Minibinder side chains at the surface of LWR-salt protein

The surface this binder covers on LWR-salt protein, from Halobacteria, consists of two strands, the long loop between them and the end of a nearby helix. It offers hydrophobic side chains, a few acidic ones and backbone groups available for hydrogen bonding. The 71-residue minibinder meets it mainly with its first helix and first strand. Every structure, gain, loss and neutral effect described here is a computational estimate rather than a measurement.

Target sequence: MHGQYVFTVRVRLEPAQPAISLEPGSETTTVTVRRAAPEPGTDGWRFFRDTLWRGEVADEAHVRRLAEDWLDLSVESASFSELRVDTAYFDAMKSAIAADLDAFNAETVSEVLSKYLGSSIRVQDA

Starting binder: MNKKEIAEMFKDFAEELQKLMRILREQGPPPGPEIVRARVGDERFVLYAYADGTVIVVNKNTGEEVVFPPQ

Co-folded model of the target and the binder:
């Protein structure tokens, strides 16, 4: 089973030499950052609730700081794009949520997914 | 700027781009080159940063090139 958190990150380019000026459109570059999603039920598997969420889906200031820590690069902006999972991962995720709904303060699996991920989960084979 | 001056001027920025390309390569399929446009005074430069760590700096005014090989 396989899952990845996908982020869009704008990295700031900043030459140390002050004589170098970057033309418009070259001051930042956009990268896709993929973070492995731990298997459901293992340590750190609830990243979407425990680390990513800050009272709303995808707090951009928070995601920017996470991206700076992950990349050790200057980040202009960052956003959470999606949790990309295969069918086996998604089934296991739903089962793990269902087994521990009290920990999520929720009554249904759908409530948990909607609250913490919204529509930002993509299920695809391969 | 001649080749020696270009090398001295862009050394640290080329290293920054090499770091970026290493990070990008770790994120999935190797990316195509990153293209950065810069100026030093009245001279225009284009930098090509490749996934293998090569950075090429081209002076667009003269056609001169400097290659920074992978670290």
């Amino acid at each position: 089973m396989h899952g990845q958190y996908v982020f869009t990150v704008r990295v700031r380019l900043e030459p140390a030499q002050p004589a170098i000026s970057l033309e418009p459109g070259s001051e930042t570059t956009t990268v896709t950052v993929r973070r492995a999603a731990p298997e459901p039920g293992t340590d750190g598997w609830r990243f979407f609730r425990d680390t990513l969420w800050r009272g709303e889906v995808a707090d951009e200031a928070h995601v920017r700081r996470l991206a700076e820590d992950w990349l050790d690069l200057s980040v202009e902006s960052a956003s959470f794009s999606e949790l990309r999972v295969d069918t086996a991962y998604f089934d296991a995720m739903k089962s793990a949520i269902a087994a521990d709904l009290d920990a999520f303060n929720a009554e249904t699996v759908s409530e948990v997914l909607s609250k913490y991920l919204g529509s930002s989960i993509r299920v695809q084979d391969a | 700027m001649n080749k020696k001056e270009i090398a001295e001027m862009f050394k640290d920025f080329a290293e920054e781009l090499q770091k970026l390309m290493r990070i990008l390569r770790e994120q999935g399929p190797p990316p195509g080159p990153e293209i950065v446009r810069a100026r030093v005074g009245d001279e225009r430069f284009v930098l090509y940063a490749y996934a293998d760590g090569t950075v090429i700096v081209v002076n667009k005014n003269t056609g001169e090139e400097v290659v920074f090989p992978p670290q």

Each mutant is made from the best design so far, which I call the template. Changes are always in the binder.

1. F10→R replaces a helix phenylalanine that rests against target I20. Of the two designs, the template is predicted to be the better binder by far. The mutant cannot be placed reliably on the target, probably because a charged group suits this hydrophobic contact poorly.

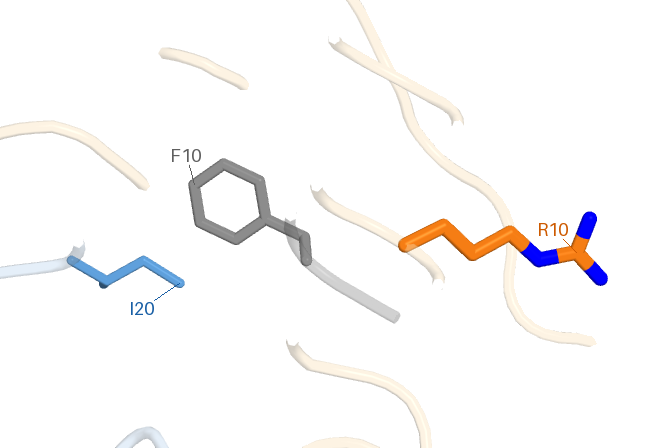
F10→R laid onto the template's pose beside target I20, with the old side chain gray, the new one orange and the target blue. These views use one predicted model apiece and draw its polar contacts as dashes; the text follows the consensus of the predictions, so the two can differ.

2. A38→K changes a first-strand alanine that only grazes target I20, S21, L22 and E23. With lysine in place, the binder is expected to bind far worse. No dependable pose emerges, which suggests that a long, charged side chain is hard to fit against this loop.

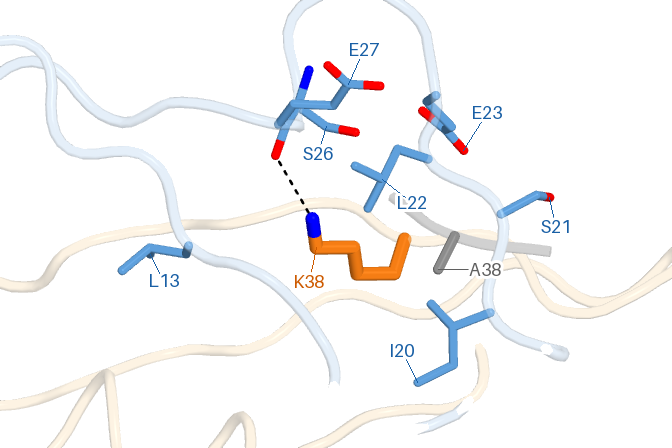
A38→K with target L13, I20 to E23, S26 and E27.

3. A38→P changes the same lightly touching alanine. In this mutant, predicted recognition of the target is about equal to the template's, so alanine stays. Proline still brushes target I20 to L22, while some packing is gained and lost elsewhere. Its compactness may explain why it is tolerated.

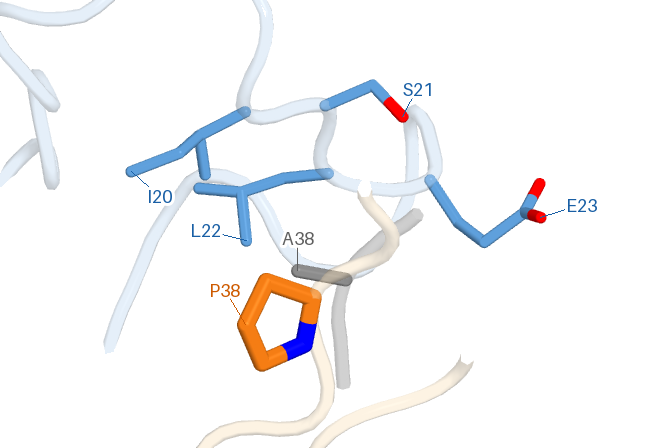
A38→P with target I20, S21, L22 and E23.

4. M9→E replaces a helix methionine lying against target Q17, A19 and I20. Neither design is clearly the better predicted binder, and the template is kept. Glutamate retains only target I20, but binder V40 picks up target A19, perhaps offsetting the loss.

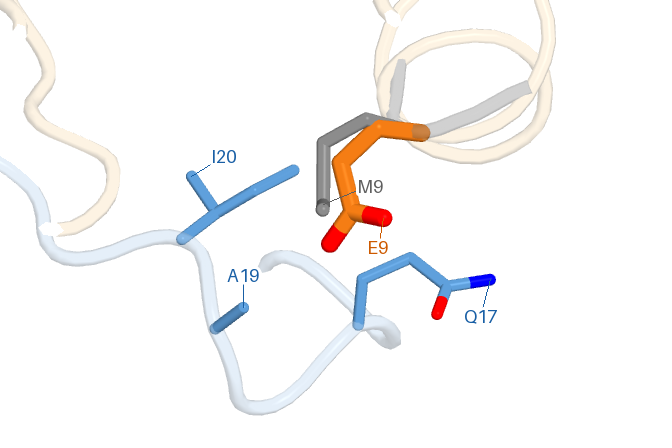
M9→E with target Q17, A19 and I20.

5. F10→N puts a small amide where the ring meets target I20. With this change, modelled binding is far worse, and no convincing pose is found. Since both charged and neutral polar replacements fail, the ring's hydrophobic bulk probably matters, whether for the interface or for the binder's own fold.

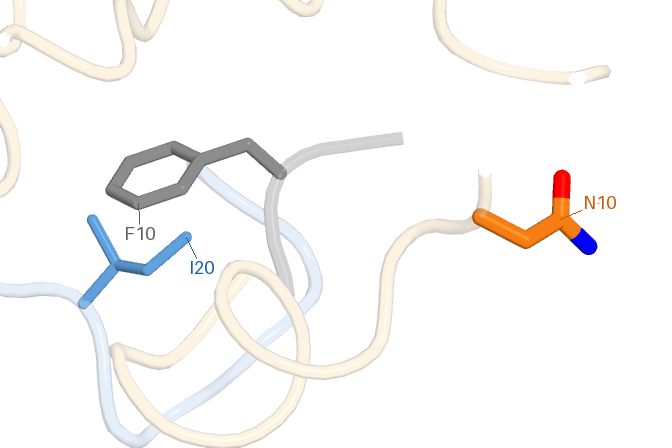
F10→N laid onto the template's pose beside target I20.

6. V36→K changes a first-strand valine that scarcely reaches target L13, L22 and S26. Predicted recognition improves, and this mutant becomes the template. Lysine lies against target L13 and S26 and hydrogen bonds to target T29 and the T28 backbone. Binder E34 loses its hold on target T29, while binder L20 gains target L13 and binder Q27 bonds to the target T32 backbone. Lysine probably fits because its long carbon stem can pack while its amino group reaches polar partners.

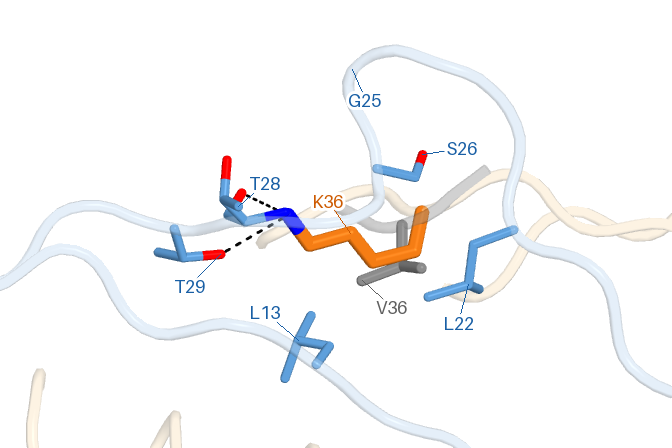
V36→K with target L13, L22, G25, S26, T28 and T29.

7. R37→Y replaces a strand arginine that leans on target E23 and hydrogen bonds through its backbone to target E23 and S26. Of the two, the template is much the better predicted binder. The pose shifts, and tyrosine finds no lasting contact. Even bonds made by the backbone seem to depend on the side chain it carries.

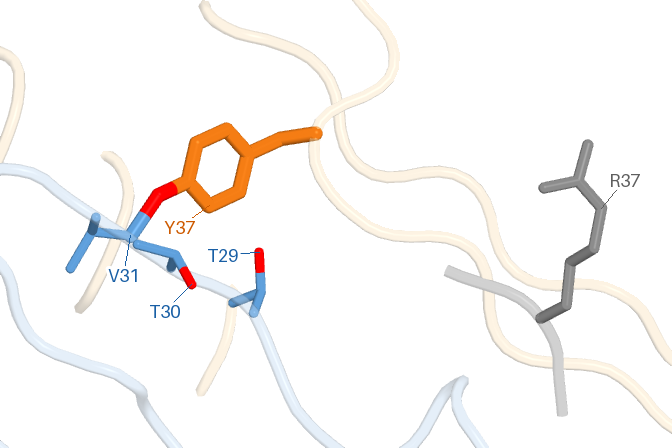
R37→Y with target T29, T30 and V31, the old binder laid onto the new pose.

8. M9→L returns to the methionine touching target Q17, A19 and I20. With leucine there, expected binding is about the same, so methionine stays. Leucine keeps target Q17 and I20. Together with the glutamate result, this suggests a fairly permissive position.

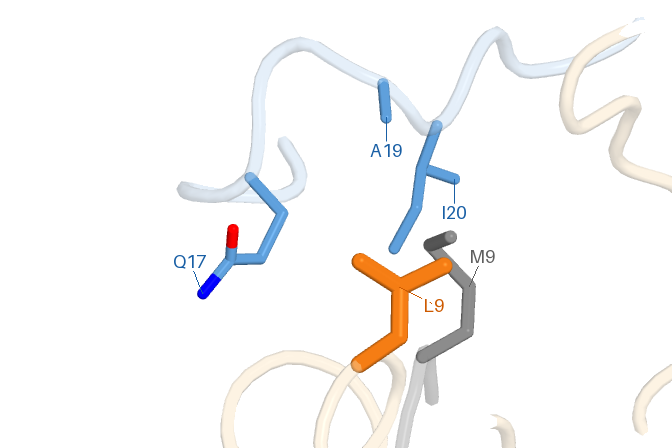
M9→L with target Q17, A19 and I20.

9. V40→W enlarges a strand valine that sits against target A19 and I20. Computed recognition is far poorer than in the template. The mutant has no trustworthy bound arrangement, plausibly because the indole is too large for the space valine fills.

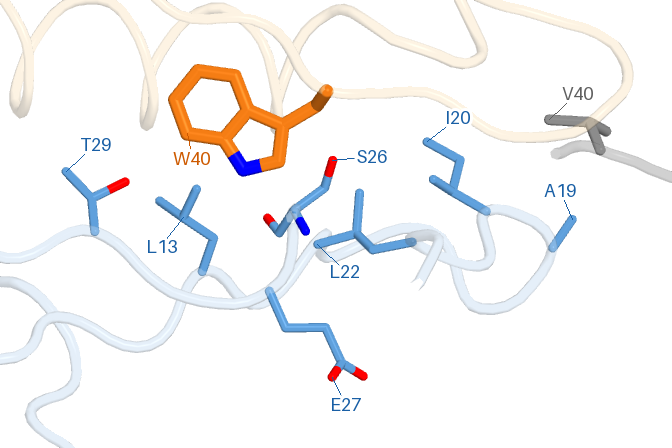
V40→W laid onto the template's pose, with target residues including A19, I20 and L22.

10. E16→M replaces a helix glutamate that touches target L13 and E14 and hydrogen bonds to the E14 backbone. Neither design comes out ahead in predicted binding, and glutamate is retained. Methionine gives up the bond, keeps the packing and adds target L73, while binder L17 and K36 lose target L13. The gains and losses may simply cancel.

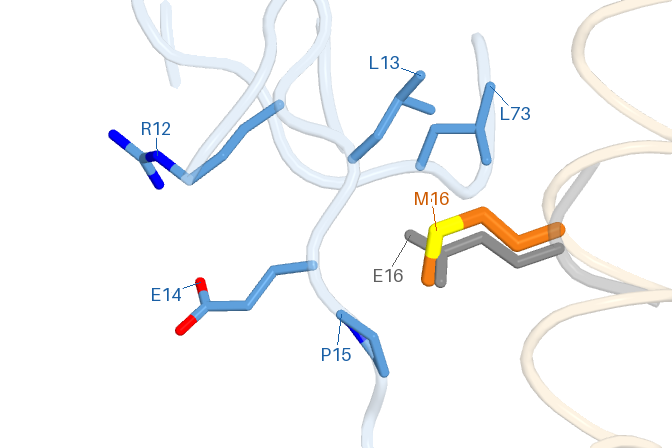
E16→M with target R12, L13, E14, P15 and L73.

11. K36→N shortens the lysine that contacts target L13, S26, T28 and T29. With asparagine in place, the binder is expected to bind worse. Those contacts give way to a hydrogen bond with the target S26 backbone. Polarity alone appears insufficient, as asparagine, like valine, lacks lysine's reach.

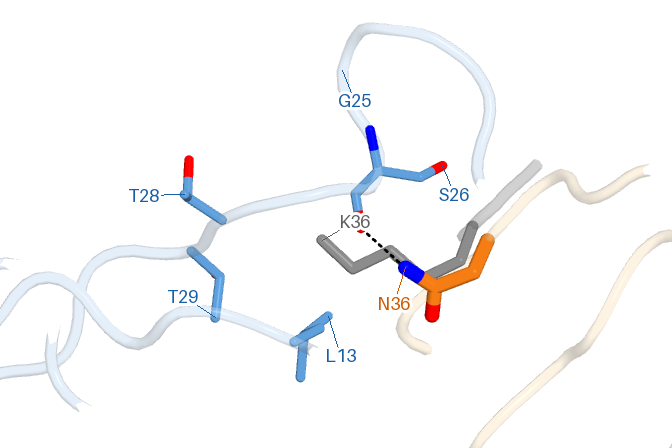
K36→N with target L13, G25, S26, T28 and T29.

12. R39→V replaces a strand arginine that pairs backbone to backbone with target S21 and both packs and forms a salt bridge with target E23. Predicted recognition is far poorer than in the template. Valine keeps the backbone bond and the packing but has no charge to offer. The lost salt bridge may contribute, though it hardly explains the full size of the drop.

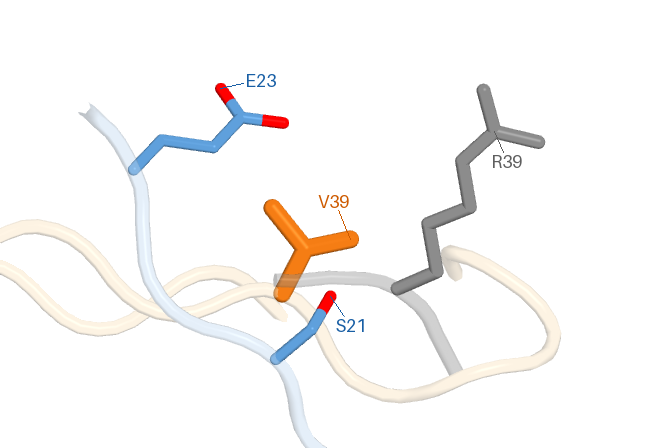
R39→V with target S21 and E23.

13. R39→I puts a larger branched side chain at the same contact with target S21 and E23. Between mutant and template, the prediction strongly favors the template. No reliable pose is found, so extra hydrophobic bulk apparently cannot stand in for arginine.

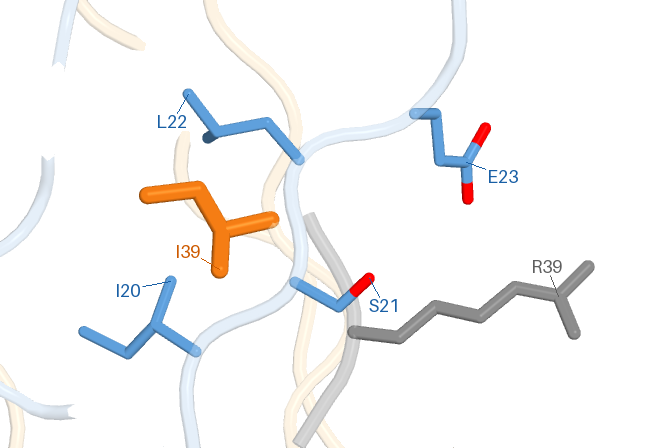
R39→I laid onto the template's pose, with target I20 to E23.

14. R39→F swaps that arginine, with its bonds to target S21 and E23, for an aromatic residue. With this change, modelled binding is far worse. Phenylalanine only skims those partners. All three hydrophobic replacements point to a preference for a long, flexible, positive side chain near the target's glutamate.

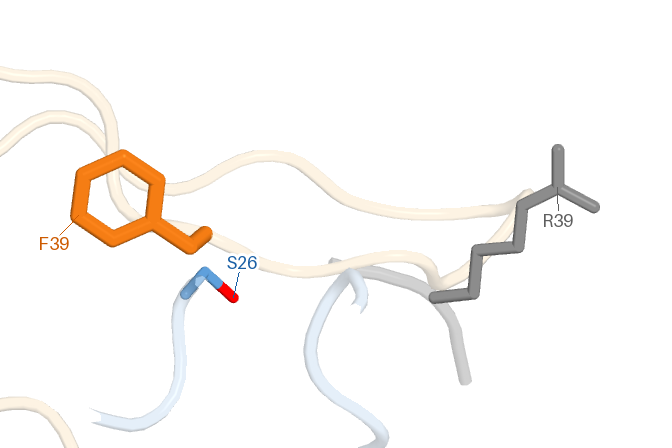
R39→F with target S26, the old binder laid onto the new pose.

15. E26→L changes a glutamate near the helix end that makes only glancing contact with target R34. Computed recognition is poorer than in the template. Leucine settles on target V31, but the pose shifts, and binder M9 loses target Q17, A19 and I20 as binder D12 and F13 move onto that loop. The new contact seems to come at the cost of the overall fit.

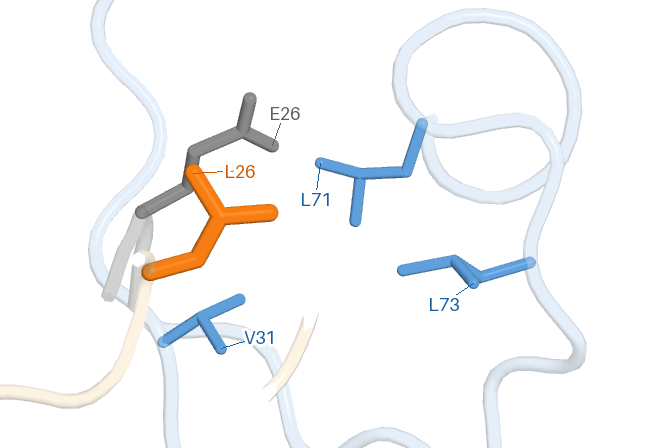
E26→L with target V31, L71 and L73, the old binder laid onto the new pose.

16. A38→F puts a ring on the alanine that brushes target I20 to E23. Of the two, the template is the better predicted binder. Phenylalanine does pack against target I20 and L22, but binder R39 loses its salt bridge to target E23 and binder L20 loses target L13. Bulk here probably disturbs neighboring contacts, consistent with lysine failing and proline being tolerated.

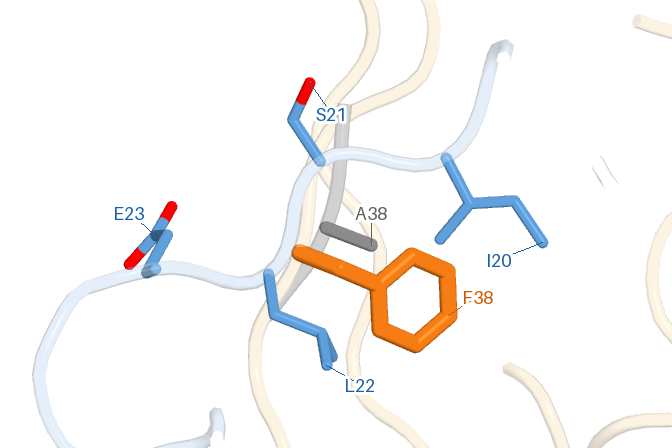
A38→F with target I20, S21, L22 and E23.

17. P29→N replaces a proline in the loop after the helix that has no persistent target contact. With asparagine in place, the binder is expected to bind better, and the change is kept. Asparagine lies against target V31 and T32 and hydrogen bonds to the T32 backbone. Binder Q27 switches from that backbone to target R34's, and the backbone of binder G28 also bonds to R34. Removing proline may free the loop to follow the target strand while the amide secures it.

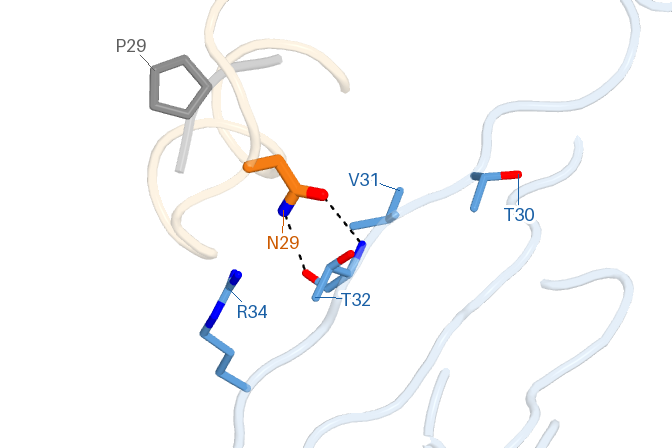
P29→N with target T30, V31, T32 and R34, the old binder laid onto the new pose.

The best design overall carries V36→K and P29→N. It is predicted to bind far better than the starting binder, and its interface is modelled with confidence.

Final binder: MNKKEIAEMFKDFAEELQKLMRILREQGNPPGPEIKRARVGDERFVLYAYADGTVIVVNKNTGEEVVFPPQ

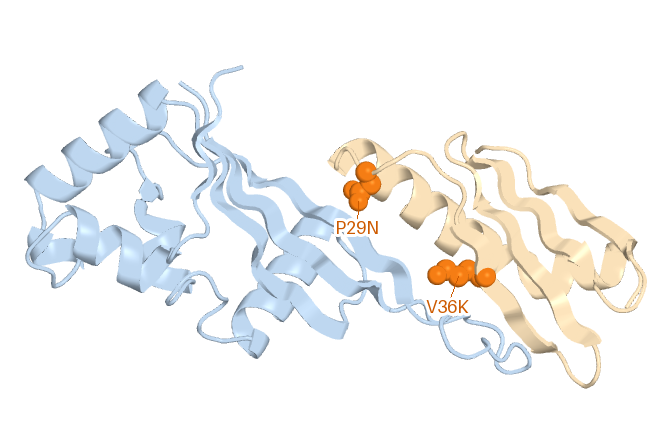
The whole final complex, with the target pale blue, the binder pale orange and the side chains changed by V36→K and P29→N as orange spheres.

So what does this target want? The predictions favor a hydrophobic helix face, with binder F10 on target I20, F13 on target L13, P15 and L22, and binder L20, I23 and L24 covering target L13, T29, V31, L71 and L73. Of these binder positions, only F10 is tested, and it accepts neither polar replacement. Polar contacts flank this face, including binder K19 with target D72 and binder Q27 with target R34. Binder positions 9 and 16 tolerate the changes tried without benefiting.

Along the binder's loop and strand, the predictions favor side chains that both pack and hydrogen bond to the target backbone: asparagine at 29 and lysine at 36. They also favor arginine at 37 and 39, where the binder's backbone pairs with target E23 and S21. In the final model the salt bridge to target E23 comes from binder R44, so R39's value may go beyond that charge pair. Keep binder positions 38 and 40 compact, and avoid tyrosine at 37, hydrophobic replacements at 39 and leucine at 26.